# Editing a nanobody against a Chloroflexota cyclase

The surface this nanobody covered on its target, a cyclase from Chloroflexota (possibly one domain of it), was made of helices and adjoining loops. It mixed small side chains such as alanine and serine with larger nonpolar ones and a few charges.

Target sequence: MIHLHIEHGVGNYDAWKAAFDSDPAGRQKSGVRRYRILRPVDNPSTVIIDLEFDRLDQAEALLAAMQQVWKGIGGMFVNPPQWQIAEIMETREY

Starting nanobody: QVQLQESGGGLVQAGGSLRLSCAASGRTDSINFIGWFRQAPGKEREFVATVFLRIDKTVYADFVKGRFTLSRDNAKNMVYLQMNSLKPEDTAVYYCGALAQFDDDDYIIVELYWGQGTQVTVSS

Folding the sequences together gives this model.
């Protein structure tokens, strides 16, 4: 299971959320199993997007598409996107 | 595979109005979003107003909301920006921009298209 972590600033959350909801990068077709949108409690102008995939190649393909989207909506960002792809080694629920 | 052509820029006094036009051609059925962006000298291109076609939602940058209105004529593949109450700070090159999605058997391919830009100058 593969995790894609994305973090960037937004100046207008509603504008960014409209862009996100339109799915310009093709999350639904790219094999995203689930995602979460988070906001740091101490930095409300930042969004965190965590996505899960079965395979690394799926995460890499979506990231490439997202990088093209980011070129088109870069004016919505307070700071540039940063990302990391990781393997999920353990998940536990209590 | 998408071409964009802007028009309607010019010189106007503060408080005045301009209407920008963007003609889209080519694979226009592939466009996910289309709208207006601007770039002032020494600054990065910034979002102004964009319509996300799949959800039929128009969004505006905070600085232009209330003064600018994006509209469309789908039959003519035209997108417009009505700019009212213009300020000297609105001086920039305005670009029509569109993001298209193409379905490649395994993945979505996205491409970003820009017009040549149209100069808007607002004098005090």
């Amino acid at each position: 299971m593969i995790h894609l972590h994305i973090e960037h600033g937004v100046g207008n959350y509603d504008a960014w959320k409209a862009a996100f909801d339109s799915d310009p990068a093709g999350r639904q077709k790219s094999g995203v199993r689930r995602y979460r949108i988070l906001r740091p409690v101490d930095n409300p102008s930042t969004v965190i997007i965590d996505l899960e995939f079965d395979r690394l190649d799926q995460a890499e393909a979506l990231l490439a598409a997202m990088q093209q989207v980011w070129k088109g909506i870069g004016g919505m960002f307070v700071n540039p996107p940063q990302w990391q792809i990781a393997e999920i080694m353990e998940t536990r629920e209590y | 595979q998408v071409q964009l052509q802007e028009s309607g820029g010019g010189l106007v006094q503060a408080g005045g109005s301009l209407r920008l036009s963007c003609a889209a051609s080519g694979r226009t059925d592939s466009i996910n979003f289309i709208g207006w962006f601007r770039q002032a000298p020494g600054k990065e291109r910034e979002f102004v107003a964009t319509v996300f076609l799949r959800i039929d939602k128009t969004v505006y940058a905070d600085f232009v909301k209330g003064r600018f209105t994006l509209s469309r004529d789908n039959a003519k593949n035209m997108v417009y920006l009505q700019m009212n109450s213009l300020k000297p700070e609105d001086t920039a090159v305005y670009y029509c921009g569109a993001l298209a999605q193409f379905d490649d058997d395994d993945y979505i391919i996205v491409e970003l298209y820009w017009g040549q830009g149209t100069q808007v100058t607002v004098s005090s």

All structures and binding outcomes here came from computation, and none was measured. Residues are numbered sequentially along each chain, without an antibody numbering scheme. Each mutant was made from, and compared with, the baseline, meaning the best design up to that point.

## V110H

V110H, in CDR3, lowered predicted affinity. Valine had rested against the target's A65 and Q68. Histidine left Q68, touched A25 and V69, and hydrogen-bonded to the backbone of target P24 as the nanobody repositioned. The new bond apparently did not pay for accommodating a larger, polar ring.

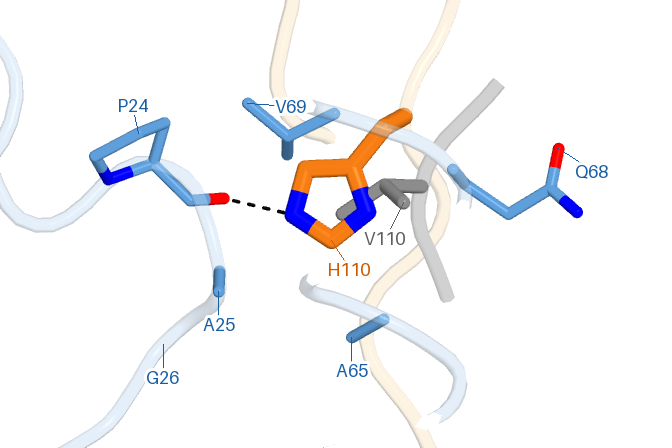
V110H, with the old side chain gray, the new one orange, and target residues including P24, A65 and Q68 blue. Each close-up shows one of several predicted models, with close polar atoms joined by dashes; the description keeps to bonds found in a majority of the models.

## L99N

Predicted affinity was lower with L99N. This CDR3 leucine had lain against the target's P24 and V69, which asparagine only grazed. A polar amide was probably a poor partner for these nonpolar side chains.

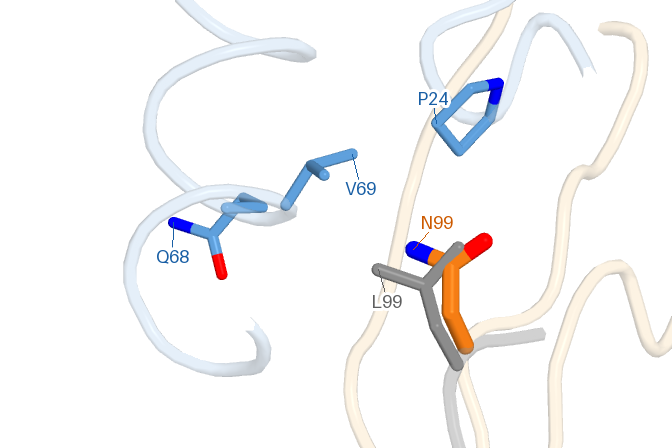
L99N beside target P24, Q68 and V69.

## V110F

V110F also gave lower predicted affinity. Phenylalanine kept target A65 but lost Q68, and the nanobody's F33 came away from target P24. With both polar and nonpolar aromatics faring poorly, bulk seemed the likelier problem.

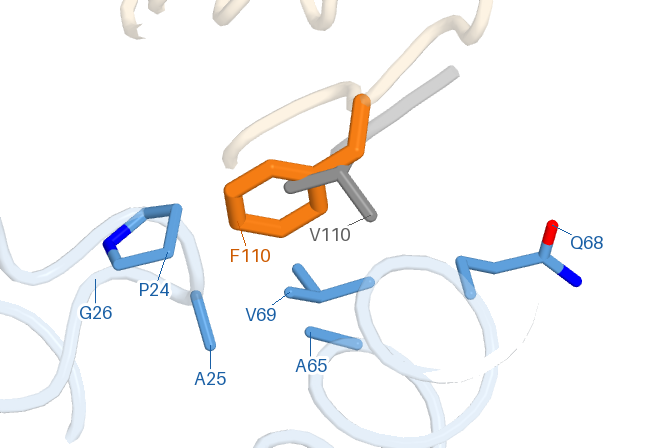
V110F near target P24, A65, Q68 and V69.

## K57R

K57R, in CDR2, left predicted affinity essentially unchanged. Arginine touched the target's A18 as lysine had, exchanging one long, positive side chain for another without finding a new partner.

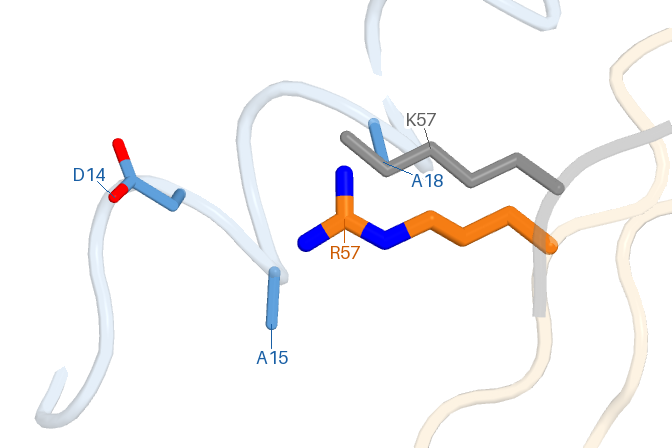
K57R alongside target D14, A15 and A18.

## F52N

With F52N, predicted affinity held about level. The CDR2 phenylalanine had covered the target's A19 and S22, whereas asparagine hydrogen-bonded to S22. That bond may have offset the lost ring, though neighboring contacts changed too.

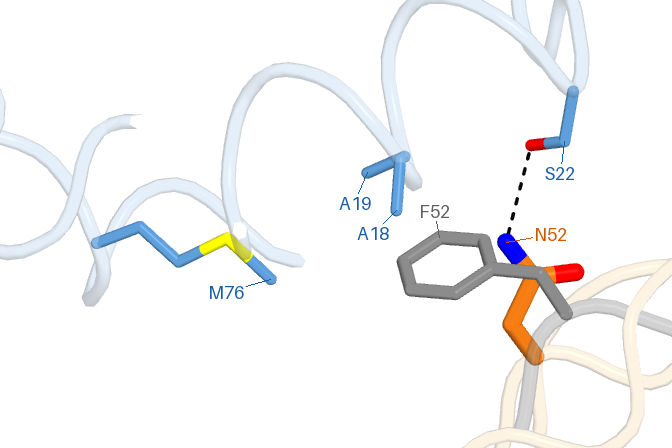
F52N facing target A18, A19 and S22.

## F52Y

F52Y made little difference to predicted affinity. Tyrosine preserved the ring's contacts with target A19 and S22 and added A18, but its hydroxyl formed no hydrogen bond to the target.

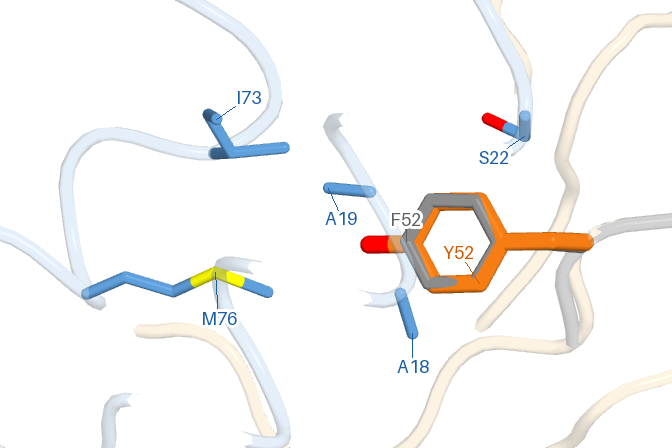
F52Y with target A18, A19, S22 and I73.

## D104G

Predicted affinity stayed about the same with D104G. The CDR3 aspartate had only brushed the target's K29, so its charge probably contributed little. Glycine made a backbone hydrogen bond to K29, without net benefit.

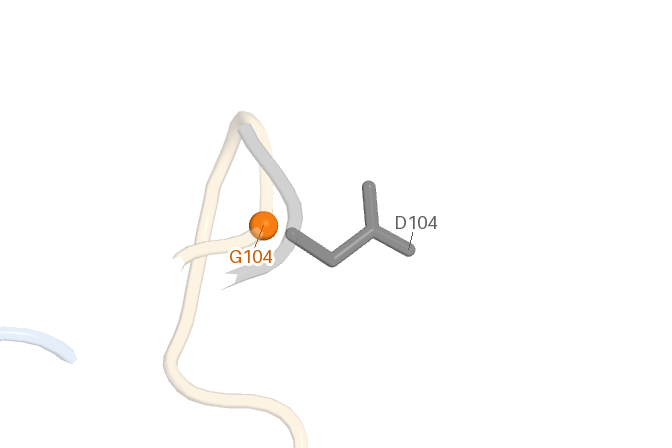
D104G, with no target residue near enough to be drawn.

## F52V

F52V reduced predicted affinity. Valine touched target A19 but no longer S22. It offered neither the reach of a ring nor the hydrogen bond of asparagine, which may explain why it fared worse than either.

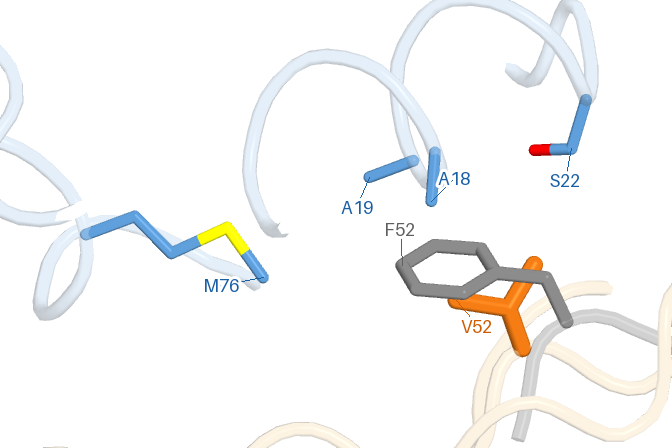
F52V opposite target A18, A19 and S22.

## I55V

Predicted affinity was higher with I55V, which became the baseline. This CDR2 isoleucine had touched the target's A18 and S22, while valine met D21 and S22. The nanobody's F52 also gained target I73, and its R54 gained S22. Removing one carbon may have let the loop settle better against the helix.

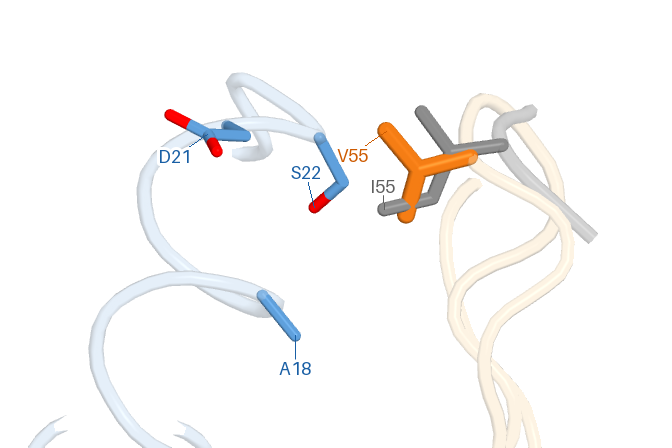
I55V beside target A18, D21 and S22.

## F33L

F33L, in CDR1, led to lower predicted affinity. Phenylalanine had spanned the target's P24 and I73, but leucine only skimmed I73. The nanobody's N32 also lost its hydrogen bond to the target's S22 backbone. Nonpolar character alone seemed insufficient without the ring's breadth.

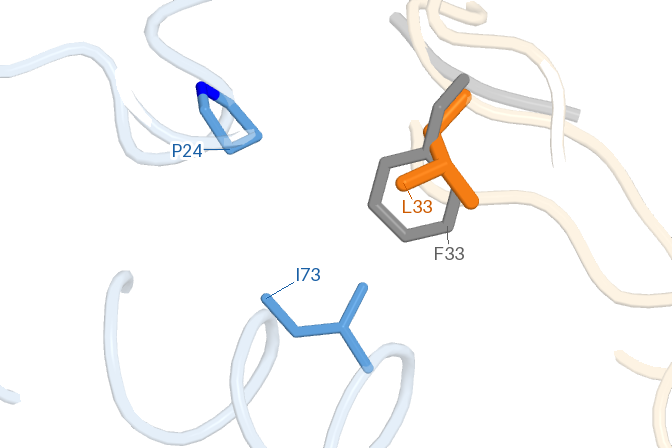
F33L with target P24 and I73.

## Y107I

Y107I had little effect on predicted affinity. The CDR3 tyrosine had hydrogen-bonded to target D57 and touched A61, and isoleucine made no lasting contact. Those interactions were apparently dispensable.

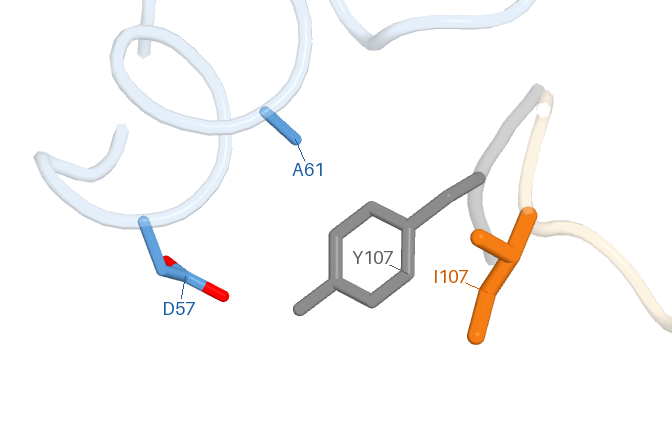
Y107I near target D57 and A61.

## F52P

Predicted affinity was far lower with F52P. Proline retained target S22 but gave up A19 and I73, and the nanobody's R54 lost its hold on S22, including a backbone hydrogen bond. Besides removing the aromatic ring, proline restricts the backbone and may have distorted CDR2.

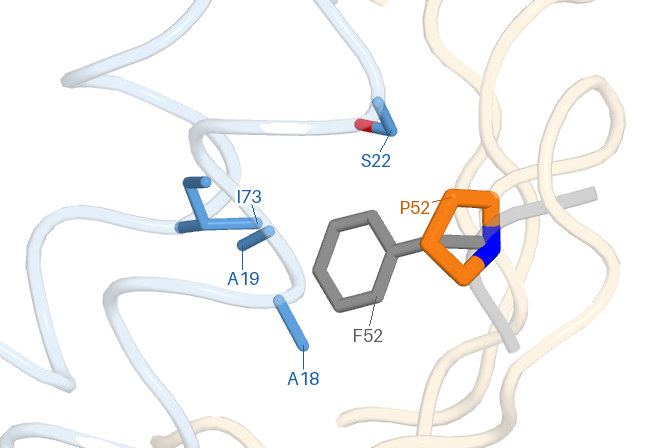
F52P facing target A18, A19, S22 and I73.

## V55T

V55T produced no clear change in predicted affinity. Threonine kept target S22 and lost D21. It resembles valine in shape, so size may have mattered more here than polarity.

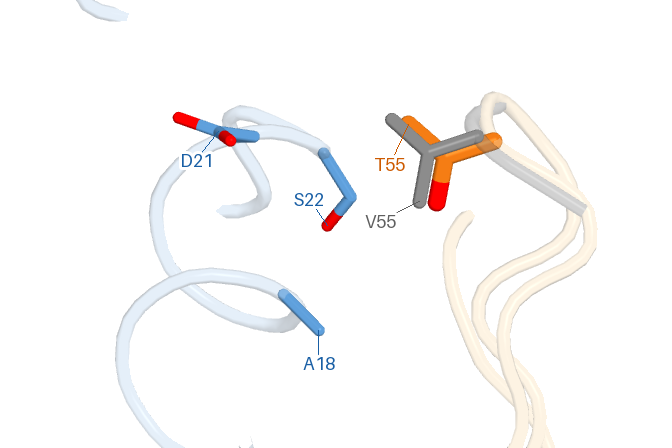
V55T next to target A18, D21 and S22.

## V110P

V110P raised predicted affinity and joined I55V in the baseline. Valine had touched the target's A25, A65 and Q68, while proline sat against A65 and V69. The nanobody's F52 gained target A18 and M76, and its D105 backbone hydrogen-bonded to K29. Compact, rigid proline may have steadied CDR3 where aromatics were too bulky.

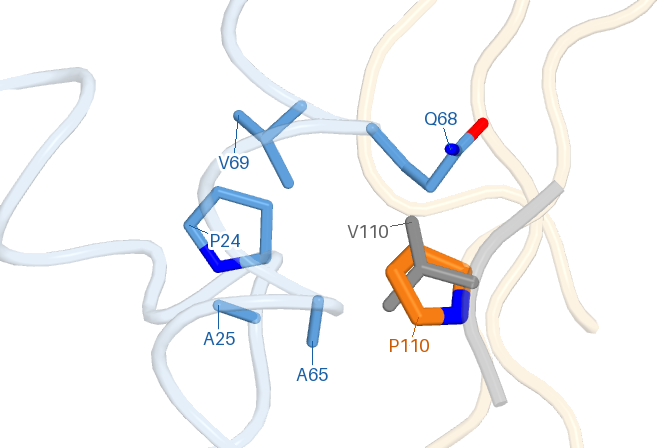
V110P with target A25, A65, Q68 and V69.

## D103E

Predicted affinity hardly moved with D103E. The longer CDR3 acid kept the salt bridge to target K29 and added side-chain contact, while the nanobody's R54 lost hydrogen bonds to the target's S22 and D23 backbone. Either acid seemed able to serve the lysine.

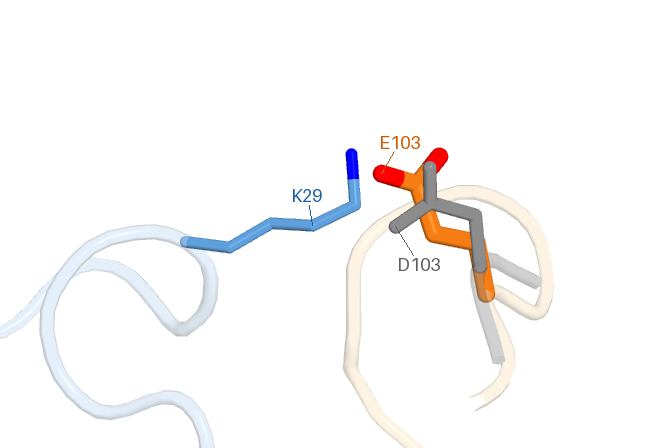
D103E beside target K29.

## L112A

L112A left predicted affinity about level. This CDR3 leucine had leaned on the target's K71 and G72, whereas alanine met G72 and I73. The nanobody's F33 gained target F77 and its F37 gained I73 and M76, but its F47 and F52 lost M76. The gains and losses may have cancelled.

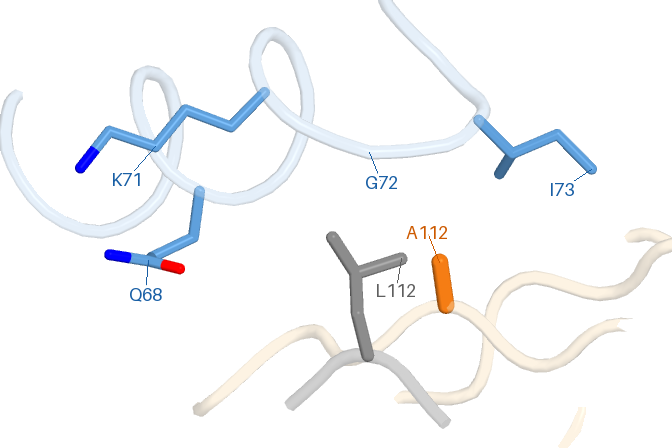
L112A near target K71, G72 and I73.

## L112T

L112T gave higher predicted affinity and was carried forward with I55V/V110P. Like alanine, threonine traded target K71 for I73, kept G72, and brought the same gains at nanobody F33 and F37. It also hydrogen-bonded to the backbone of target I73, which plausibly supplied the advantage.

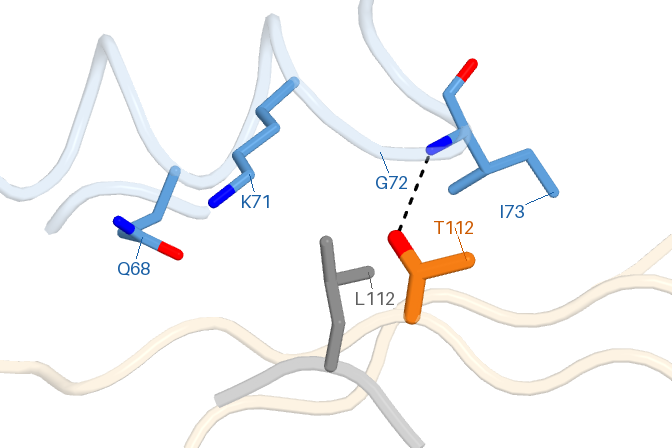
L112T with target K71, G72 and I73.

## L99G

With L99G, predicted affinity was lower. Leucine had by then bridged the target's P24 and I73, and glycine scarcely reached I73. The nanobody's F33 also lost target F77. As with asparagine, the likely cost was the loss of nonpolar filling.

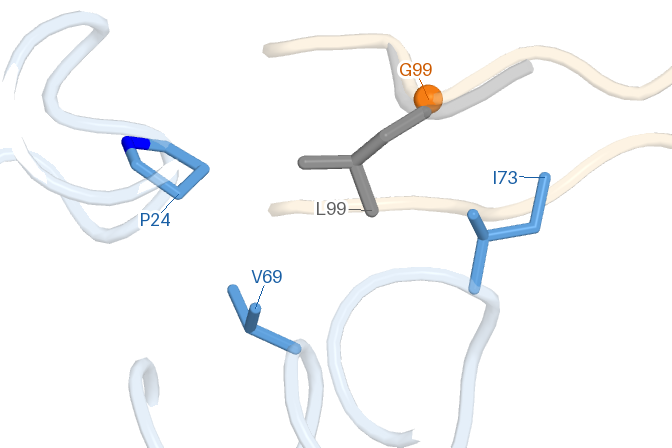
L99G with target P24, V69 and I73.

## T112S

T112S left predicted affinity much the same, so threonine stayed. Serine preserved the contacts with target G72 and I73 and the hydrogen bond to the I73 backbone, suggesting that the hydroxyl mattered more than the methyl group.

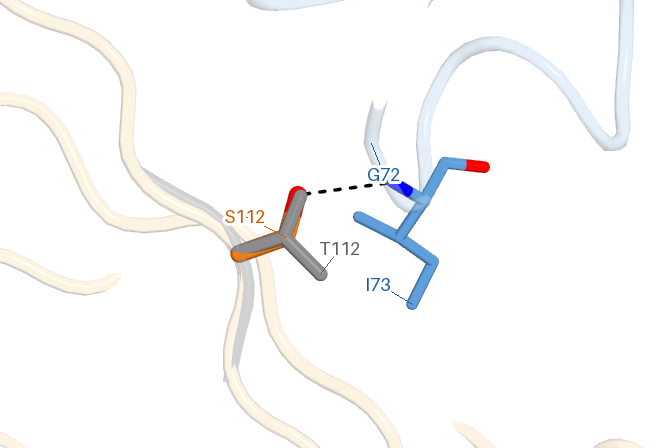
T112S beside target G72 and I73.

## The resulting design

The best design overall was I55V/V110P/L112T. Its predicted affinity was far higher than that of the starting nanobody, and its interface was modelled with confidence.

Final nanobody: QVQLQESGGGLVQAGGSLRLSCAASGRTDSINFIGWFRQAPGKEREFVATVFLRVDKTVYADFVKGRFTLSRDNAKNMVYLQMNSLKPEDTAVYYCGALAQFDDDDYIIPETYWGQGTQVTVSS

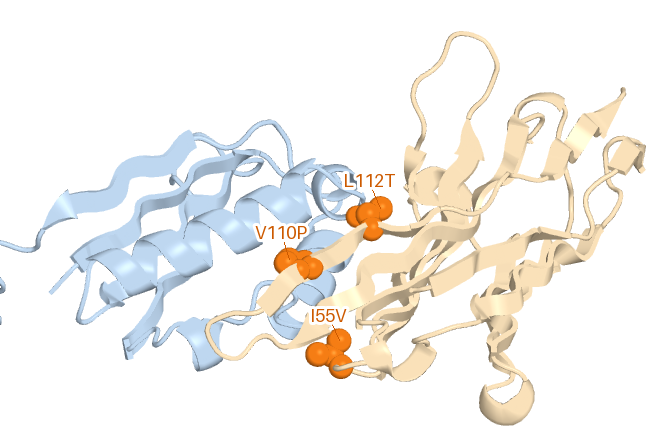
The whole final complex, with the target pale blue, the nanobody pale orange, and side chains that differ from the start as orange spheres.

## What this target wants from a binder

The predictions favored substantial nonpolar side chains around the target's P24, I73, M76 and F77. The nanobody's F33 and L99 both suffered when replaced. Its framework residues F37, F47 and W114 also covered this patch, though they were never edited.

Along the target helix carrying A18 to S22, the predictions favored an aromatic or a hydrogen-bonding asparagine at nanobody position 52, and a small branched valine or threonine at 55. In CDR3, they favored proline at 110, against target A65 and V69, and threonine or serine at 112, bonding to the target's I73 backbone. Either acid at nanobody position 103 paired with target K29, and positions 57, 104 and 107 tolerated the edits tried.

The nanobody edits to avoid, by these predictions, were bulky aromatics at 110, polar or absent side chains at 99, leucine at 33, and valine or especially proline at 52.